The starting design was a 125-residue nanobody modelled against a bacterial PadR-type transcription regulator.

Target sequence: MPKEYLGEFEELVLTLVAALQEDAYGAAITDEIENRLKREVNLSAVHVTLYRLQDKGFIKSALGGATGERGGRRKRIYTVTSAGMAMLRAMKEARLDLWKMIPQLKTSGA

Starting nanobody: QVQLQESGGGLVQAGGSLRLSCAASGRTDEIILTGWYRQAPGKEREFVATIVANGFKNYADSVKGRFTISRDNAKNTVYLQMNSLKPEDTAVYYCAALDRYSDSPSFGIKDMAYWGQGTQVTVSS

Co-folded model of the target and the binder:
Amino acid sequence: MPKEYLGEFEELVLTLVAALQEDAYGAAITDEIENRLKREVNLSAVHVTLYRLQDKGFIKSALGGATGERGGRRKRIYTVTSAGMAMLRAMKEARLDLWKMIPQLKTSGA
Amino acid sequence: QVQLQESGGGLVQAGGSLRLSCAASGRTDEIILTGWYRQAPGKEREFVATIVANGFKNYADSVKGRFTISRDNAKNTVYLQMNSLKPEDTAVYYCAALDRYSDSPSFGIKDMAYWGQGTQVTVSS
Repeated sequence: MPKEYLGEFEELVLTLVAALQEDAYGAAITDEIENRLKREVNLSAVHVTLYRLQDKGFIKSALGGATGERGGRRKRIYTVTSAGMAMLRAMKEARLDLWKMIPQLKTSGA
Repeated sequence: QVQLQESGGGLVQAGGSLRLSCAASGRTDEIILTGWYRQAPGKEREFVATIVANGFKNYADSVKGRFTISRDNAKNTVYLQMNSLKPEDTAVYYCAALDRYSDSPSFGIKDMAYWGQGTQVTVSS
């Protein structure tokens, strides 16, 4: 029985943590959501979601900038755990399977 | 369950300062975000400041630079330091909390799981 799956926003944030790698901090994630999805997002909502993902074991965090500061304060950088990557792969495959079922999205005449 | 109790309100002259406290009791490990909201007479309740359990803070534009939210985990208490107070800051101030069981990323007034009773802040000119 499935015990845990991600809501849409959790999936989005987890994906961006994986995509942004060493630049995965709260403000950068927020900017990407707004730029790529044209979706207003509250920075506190991103941080609540990051907390939940960490609590679920899908991400971890550390203070970045091991020796240097870039314009001031160190940022908390998030990385995806092995469990988080497994969840991302499963969600990607499930989405692709569902997309294949949509007749109107298949290439016609091919 | 979680109970929230505000304190620290009162009457202050414009330009003065007040420190509000929100003491939490009960199952406080359920709290993922604590915030301050305020309501002036005849107006809707509005966001003032929030602090996430991971330490991230957010403020309404009207209070940025004047108000500071902070948390003392040992006392299960969130504070709102209000400096450079203006008559426009006069309102009942409410503490509210979002629990960790909500699956919505939206956390407007209707999403808060717990509310305090409110404390009056009056800023005279």

Numbering is sequential along each chain, and residues belong to the binder unless labelled as the target's. CDR1 and CDR2 lay along a helix bearing target S44, H47, V48 and Y51, while CDR3 reached target F9, A45, R52 and D55. All structures and outcomes were computed, not measured, and may be mistaken.

## Design 1: I32W/F107N

I32 had rested against target V48, Y51 and R52, and F107 against target S44 and A45. The predicted classification was affinity-reducing. No reliable pose emerged, so crowding by tryptophan and lost hydrophobic contact were only possible explanations.

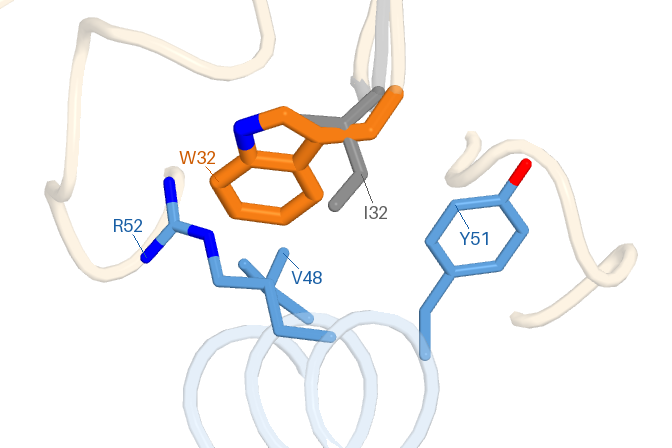
I32W laid onto the earlier pose, with the old side chain gray, the new one orange and target V48, Y51 and R52 blue. Dashes in these pictures mark polar contacts in a single prediction; some don't hold up in repeat predictions, and the text doesn't count them.

## Design 2: F56Y/S102D

F56 had lain against target L43, S44 and H47, and S102 had made a backbone hydrogen bond to target R52. The pair tended to worsen predicted binding. The pose was too uncertain to show why.

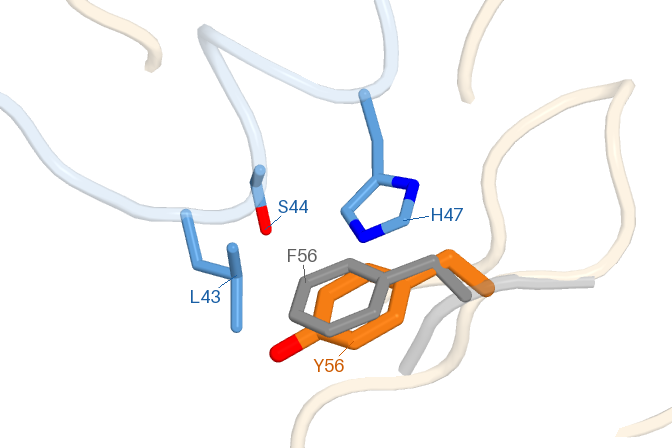
F56Y beside target L43, S44 and H47.

## Design 3: R100N/F107V

R100 had formed a salt bridge with target D55, and F107 had covered target S44 and A45. Binding rose, per the model, making this the running best. N100 hydrogen-bonded to target D55, V107 met target A45 and V48, and L98 also reached target V48. The smaller valine may have let CDR3 settle closer, though neither substitution was tested alone.

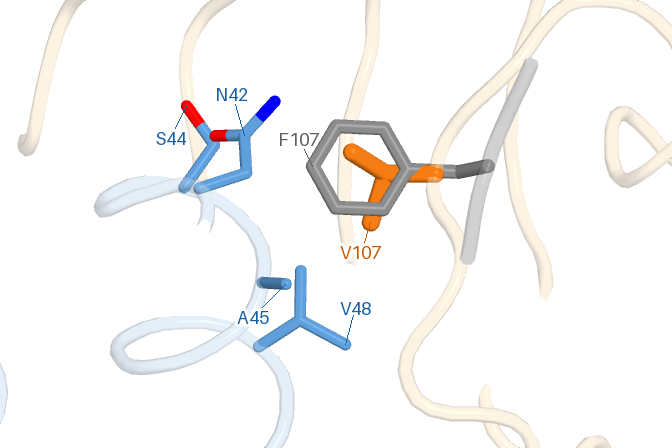
F107V beside target N42, S44, A45 and V48.

## Design 4: N58D/P105G

N58 had grazed target S44, and P105 had leaned on target F9. After the substitutions, the binder was predicted to bind tighter, and both were carried forward. D58 only brushed target N42 and S44, and G105 target F9 and A45. Such light contacts did not explain the gain.

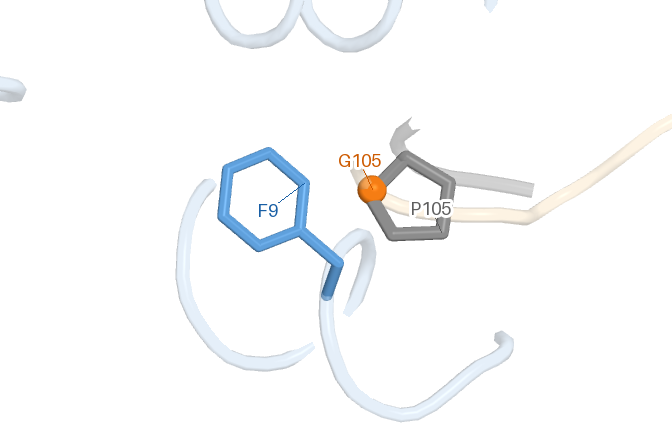
P105G beside target F9.

## Design 5: L33S/V107I

L33 had touched target V48, and V107 target S44, A45 and V48. The model classed the design as affinity-reducing. I107 added a backbone hydrogen bond to target N42, but S33 scarcely reached target V48, and CDR3 lost hydrogen bonds to target R52 and D55. These losses may have outweighed the new bond.

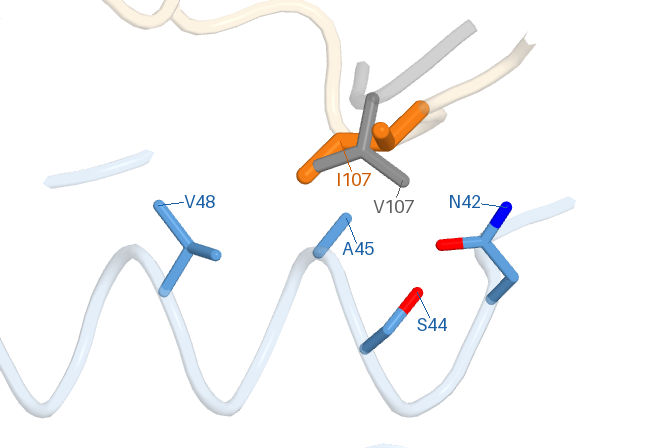
V107I beside target N42, S44, A45 and V48.

## Design 6: G105P/S106Y

G105 had skimmed target F9 and A45, and S106 only the latter. This pair tended to leave predicted binding alone and was not kept. Proline regained target F9, while tyrosine found no lasting partner. Glycine therefore seemed inessential to design 4's gain.

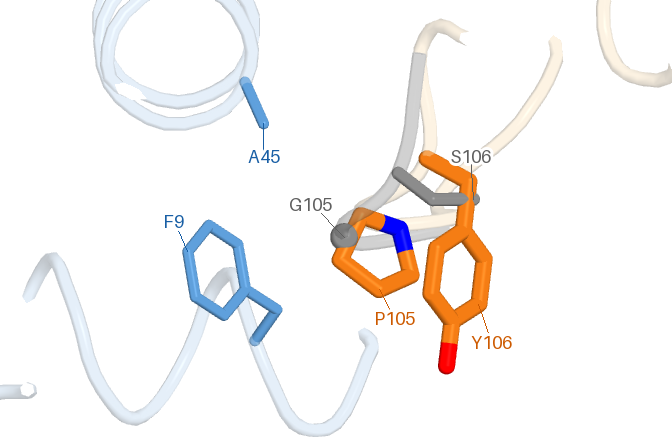
G105P/S106Y beside target F9 and A45.

## Design 7: N54T/S102I

N54 had hydrogen-bonded to target H47, and S102 to target R52. Binding dropped, per the model. T54 lay against target Y51, and I102 made no persistent contact. Losing both bonds, along with those from D99 and N100, plausibly contributed.

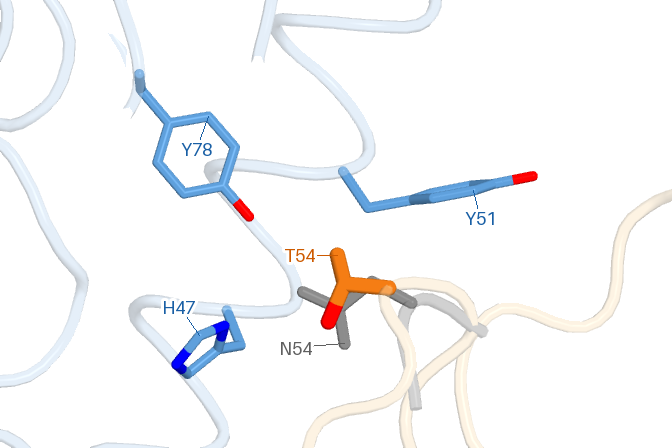
N54T beside target H47, Y51 and Y78.

## Design 8: N100W/G105M

N100 had hydrogen-bonded to target D55, and G105 had sat lightly by target F9 and A45. Afterward, the binder was expected to bind more loosely. W100 spread over target R52, D55 and K56, and M105 over target F9 and R39. Covering charged groups with hydrophobic side chains may have cost more in lost hydration than it returned.

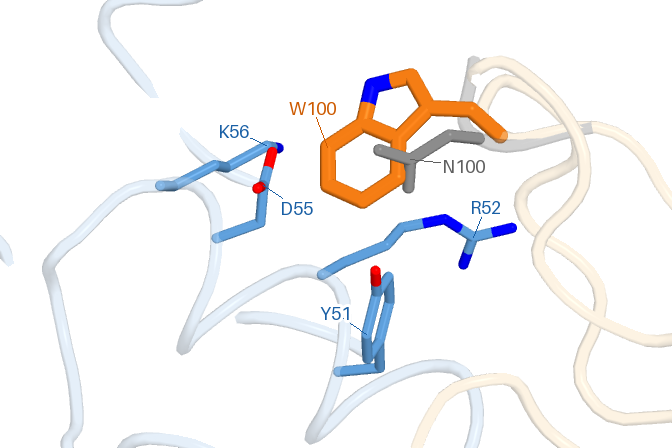
N100W beside target Y51, R52, D55 and K56.

## Design 9: F56V/D99M

F56 had spanned target L43, S44 and H47, and D99 had made a backbone hydrogen bond to target R52. The computed effect was affinity-reducing. M99 kept that bond, but V56 reached only target H47, and N54 and N100 lost their hydrogen bonds. Valine was perhaps too short for this site.

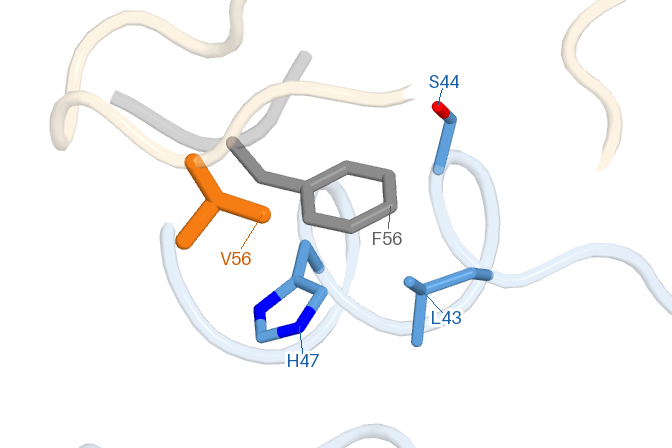
F56V beside target L43, S44 and H47.

## Design 10: D99F/V107F

D99 had bonded to target R52, and V107 had nestled against target S44, A45 and V48. The two phenylalanines tended to worsen modelled binding. F99 had no stable partner, and both position 107 and L98 lost target V48. This mirrored design 3, suggesting that a ring at 107 held the loop away from that residue.

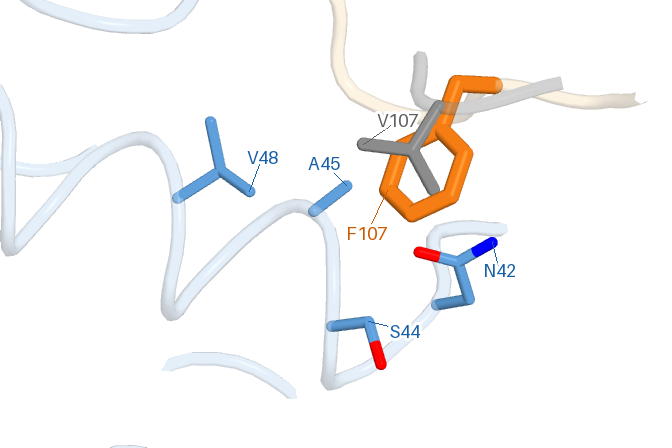
V107F beside target N42, S44, A45 and V48.

## Design 11: L33D/S102H

L33 had contacted target V48, and S102 had made its backbone bond to target R52. Predicted binding fell. Both contacts survived, but D33 placed a charge against a hydrophobic side chain, probably a poor match. D99 and N100 also lost their hydrogen bonds.

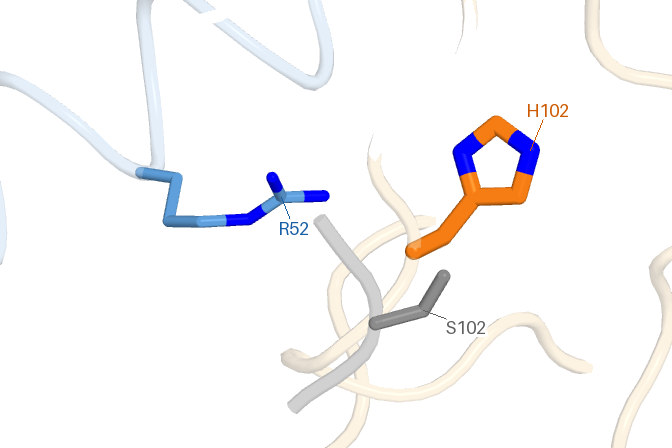
S102H beside target R52.

## Design 12: D58S/G105R

D58 had lightly touched target N42 and S44, and G105 target F9 and A45. After the change, the model suggested looser binding. S58 grazed target S44, while R105 formed a salt bridge with target E8 but approached target R39. Repulsion there, or removal of the aspartate, could have offset the bridge.

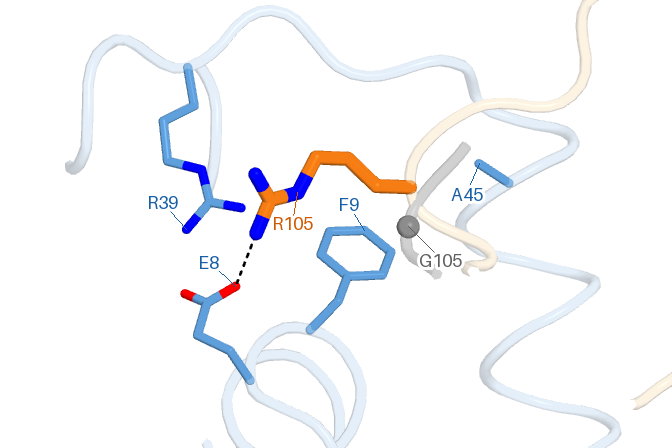
G105R beside target E8, F9, R39 and A45.

## Design 13: N54L/F56I

N54 had hydrogen-bonded to target H47, and F56 had covered target L43, S44 and H47. The prediction was strongly affinity-reducing. The binder could not be placed reliably, so disruption around target H47 remained a guess.

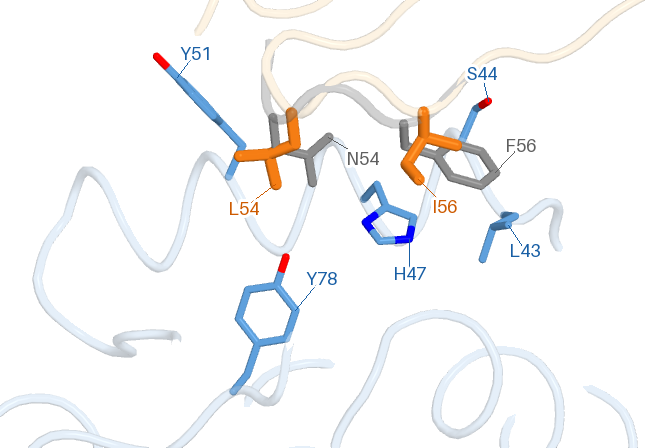
N54L/F56I beside target L43, S44, H47, Y51 and Y78.

## Design 14: V52I/L98D

V52 had pressed against target H47 and V48, and L98 against target V48. This pair tended to worsen predicted binding greatly. No trustworthy pose resulted, but added bulk or a charge beside target V48 might have spoiled the hydrophobic center.

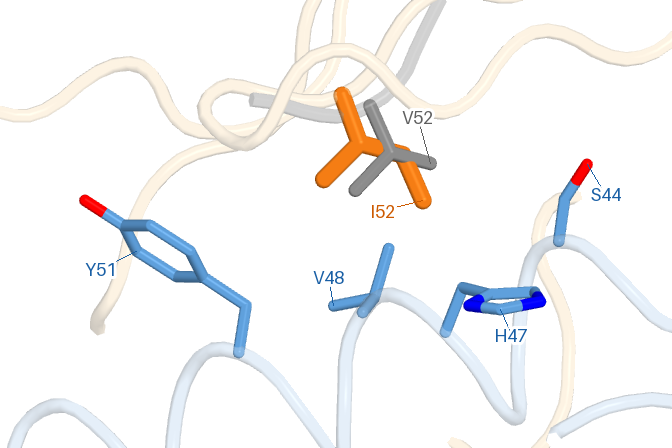
V52I beside target S44, H47, V48 and Y51.

## Design 15: S106K/A113S

S106 had just reached target A45, while A113 had no regular contact. Binding held steady, per the model, and design 4 remained the running best. K106 formed a salt bridge with target E40, and S113 stayed uninvolved. Lost CDR3 hydrogen bonds to target R52 and D55 may have cancelled any benefit.

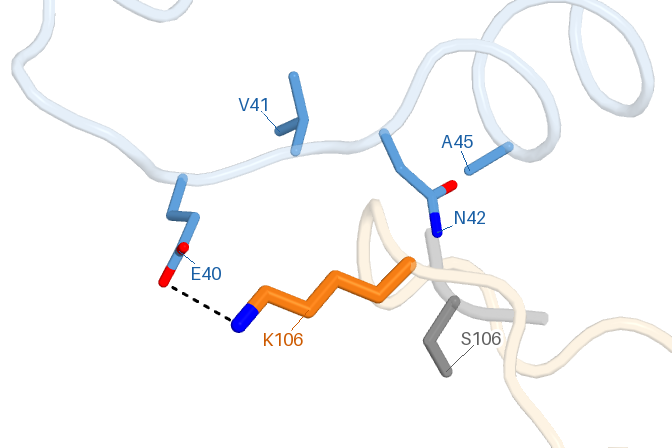
S106K beside target E40, V41, N42 and A45.

## Design 16: F56E/S102I

F56 had rested on target L43, S44 and H47, and S102 had bonded to target R52. After these substitutions, the binder was predicted to bind far tighter and became the running best.

The pose shifted. E56 lay against target H47, R76 and Y78 and hydrogen-bonded to that tyrosine, while V52 and N54 moved onto target Y51. Glutamate plausibly suited this polar patch and its positively charged arginine. I102 had no lasting contact, which pointed toward E56 as the cause without isolating it.

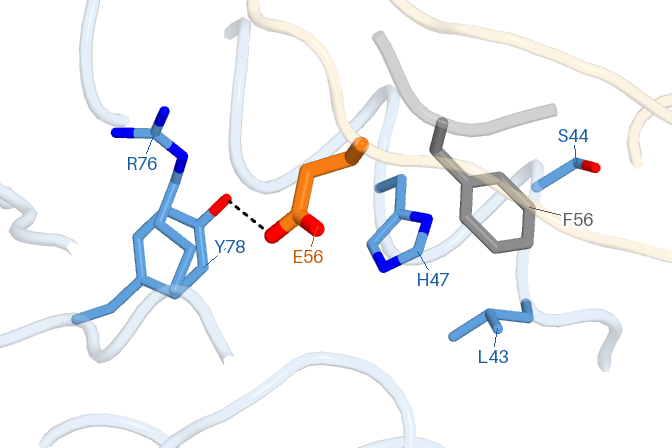
F56E beside target L43, S44, H47, R76 and Y78.

## Design 17: E56F/Y101G

E56 had engaged target H47, R76 and Y78. Y101 had touched target E10, V48 and R52 and hydrogen-bonded to target T49. The design was computed to be affinity-reducing. F56 returned to target L43, S44 and H47, and G101 merely brushed target R52. Losing either the glutamate's polar contacts or the tyrosine's broad footprint could have been responsible.

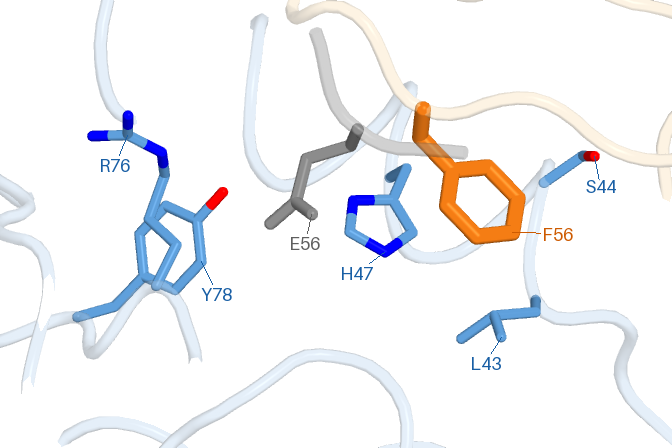
E56F beside target L43, S44, H47, R76 and Y78.

## Design 18: G105P/S106Y

In the running best, G105 had shared a backbone-to-backbone hydrogen bond with target N42, and S106 had skimmed target N42 and A45. The pair tended to leave modelled binding unchanged and was not kept. P105 retained the bond and met target F9 and V41, while Y106 lay against target N42. As in design 6, extra contact here seemed to add little.

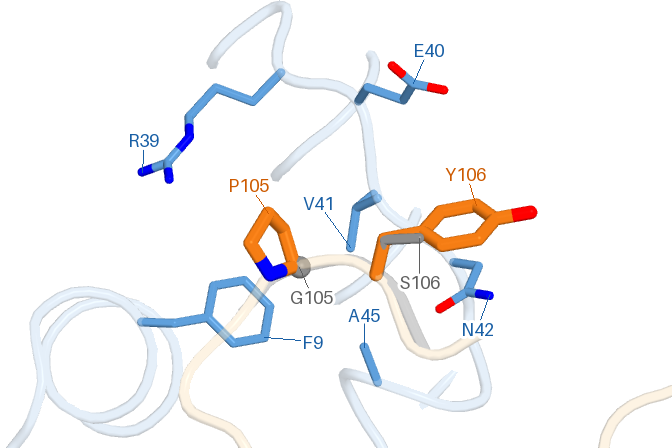
G105P/S106Y beside target F9, R39, E40, V41, N42 and A45.

## What the predictions favored

Design 16 was the overall best, with predicted binding far better than the start's. It carried F56E/N58D/R100N/S102I/P105G/F107V.

Final nanobody: QVQLQESGGGLVQAGGSLRLSCAASGRTDEIILTGWYRQAPGKEREFVATIVANGEKDYADSVKGRFTISRDNAKNTVYLQMNSLKPEDTAVYYCAALDNYIDSGSVGIKDMAYWGQGTQVTVSS

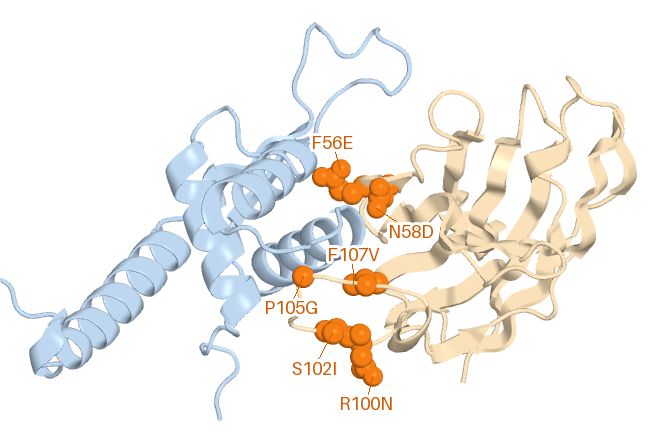
The final complex, with the target pale blue, the binder pale orange and side chains that differ from the start as orange spheres.

The predictions favored a hydrophobic center, with I32, L33, V52, A53 and L98 together covering target V48 and Y51. Beside it, aromatic Y101 spanned target E10, V48, T49 and R52, and compact V107 sat on target A45.

Around that center they favored polar side chains: glutamate at 56 by target R76 and Y78, asparagine at 54 by target Y51 and R76, and T50 and D58 hydrogen-bonding to target S44. D103 bonded to the backbone of target E8, F9 and E10, while G105 and V107 made backbone bonds to target N42. Position 106 appeared tolerant, and 105 accepted glycine or proline.

Because substitutions came in pairs, the things to avoid were inferred. Designs ranked lower with polar residues at 33 or 98, added bulk at 32, 52 or 107, aliphatic residues at 56, long side chains at 105, or replacements for N54 or Y101. A new salt bridge at the rim was no guarantee of better predicted binding.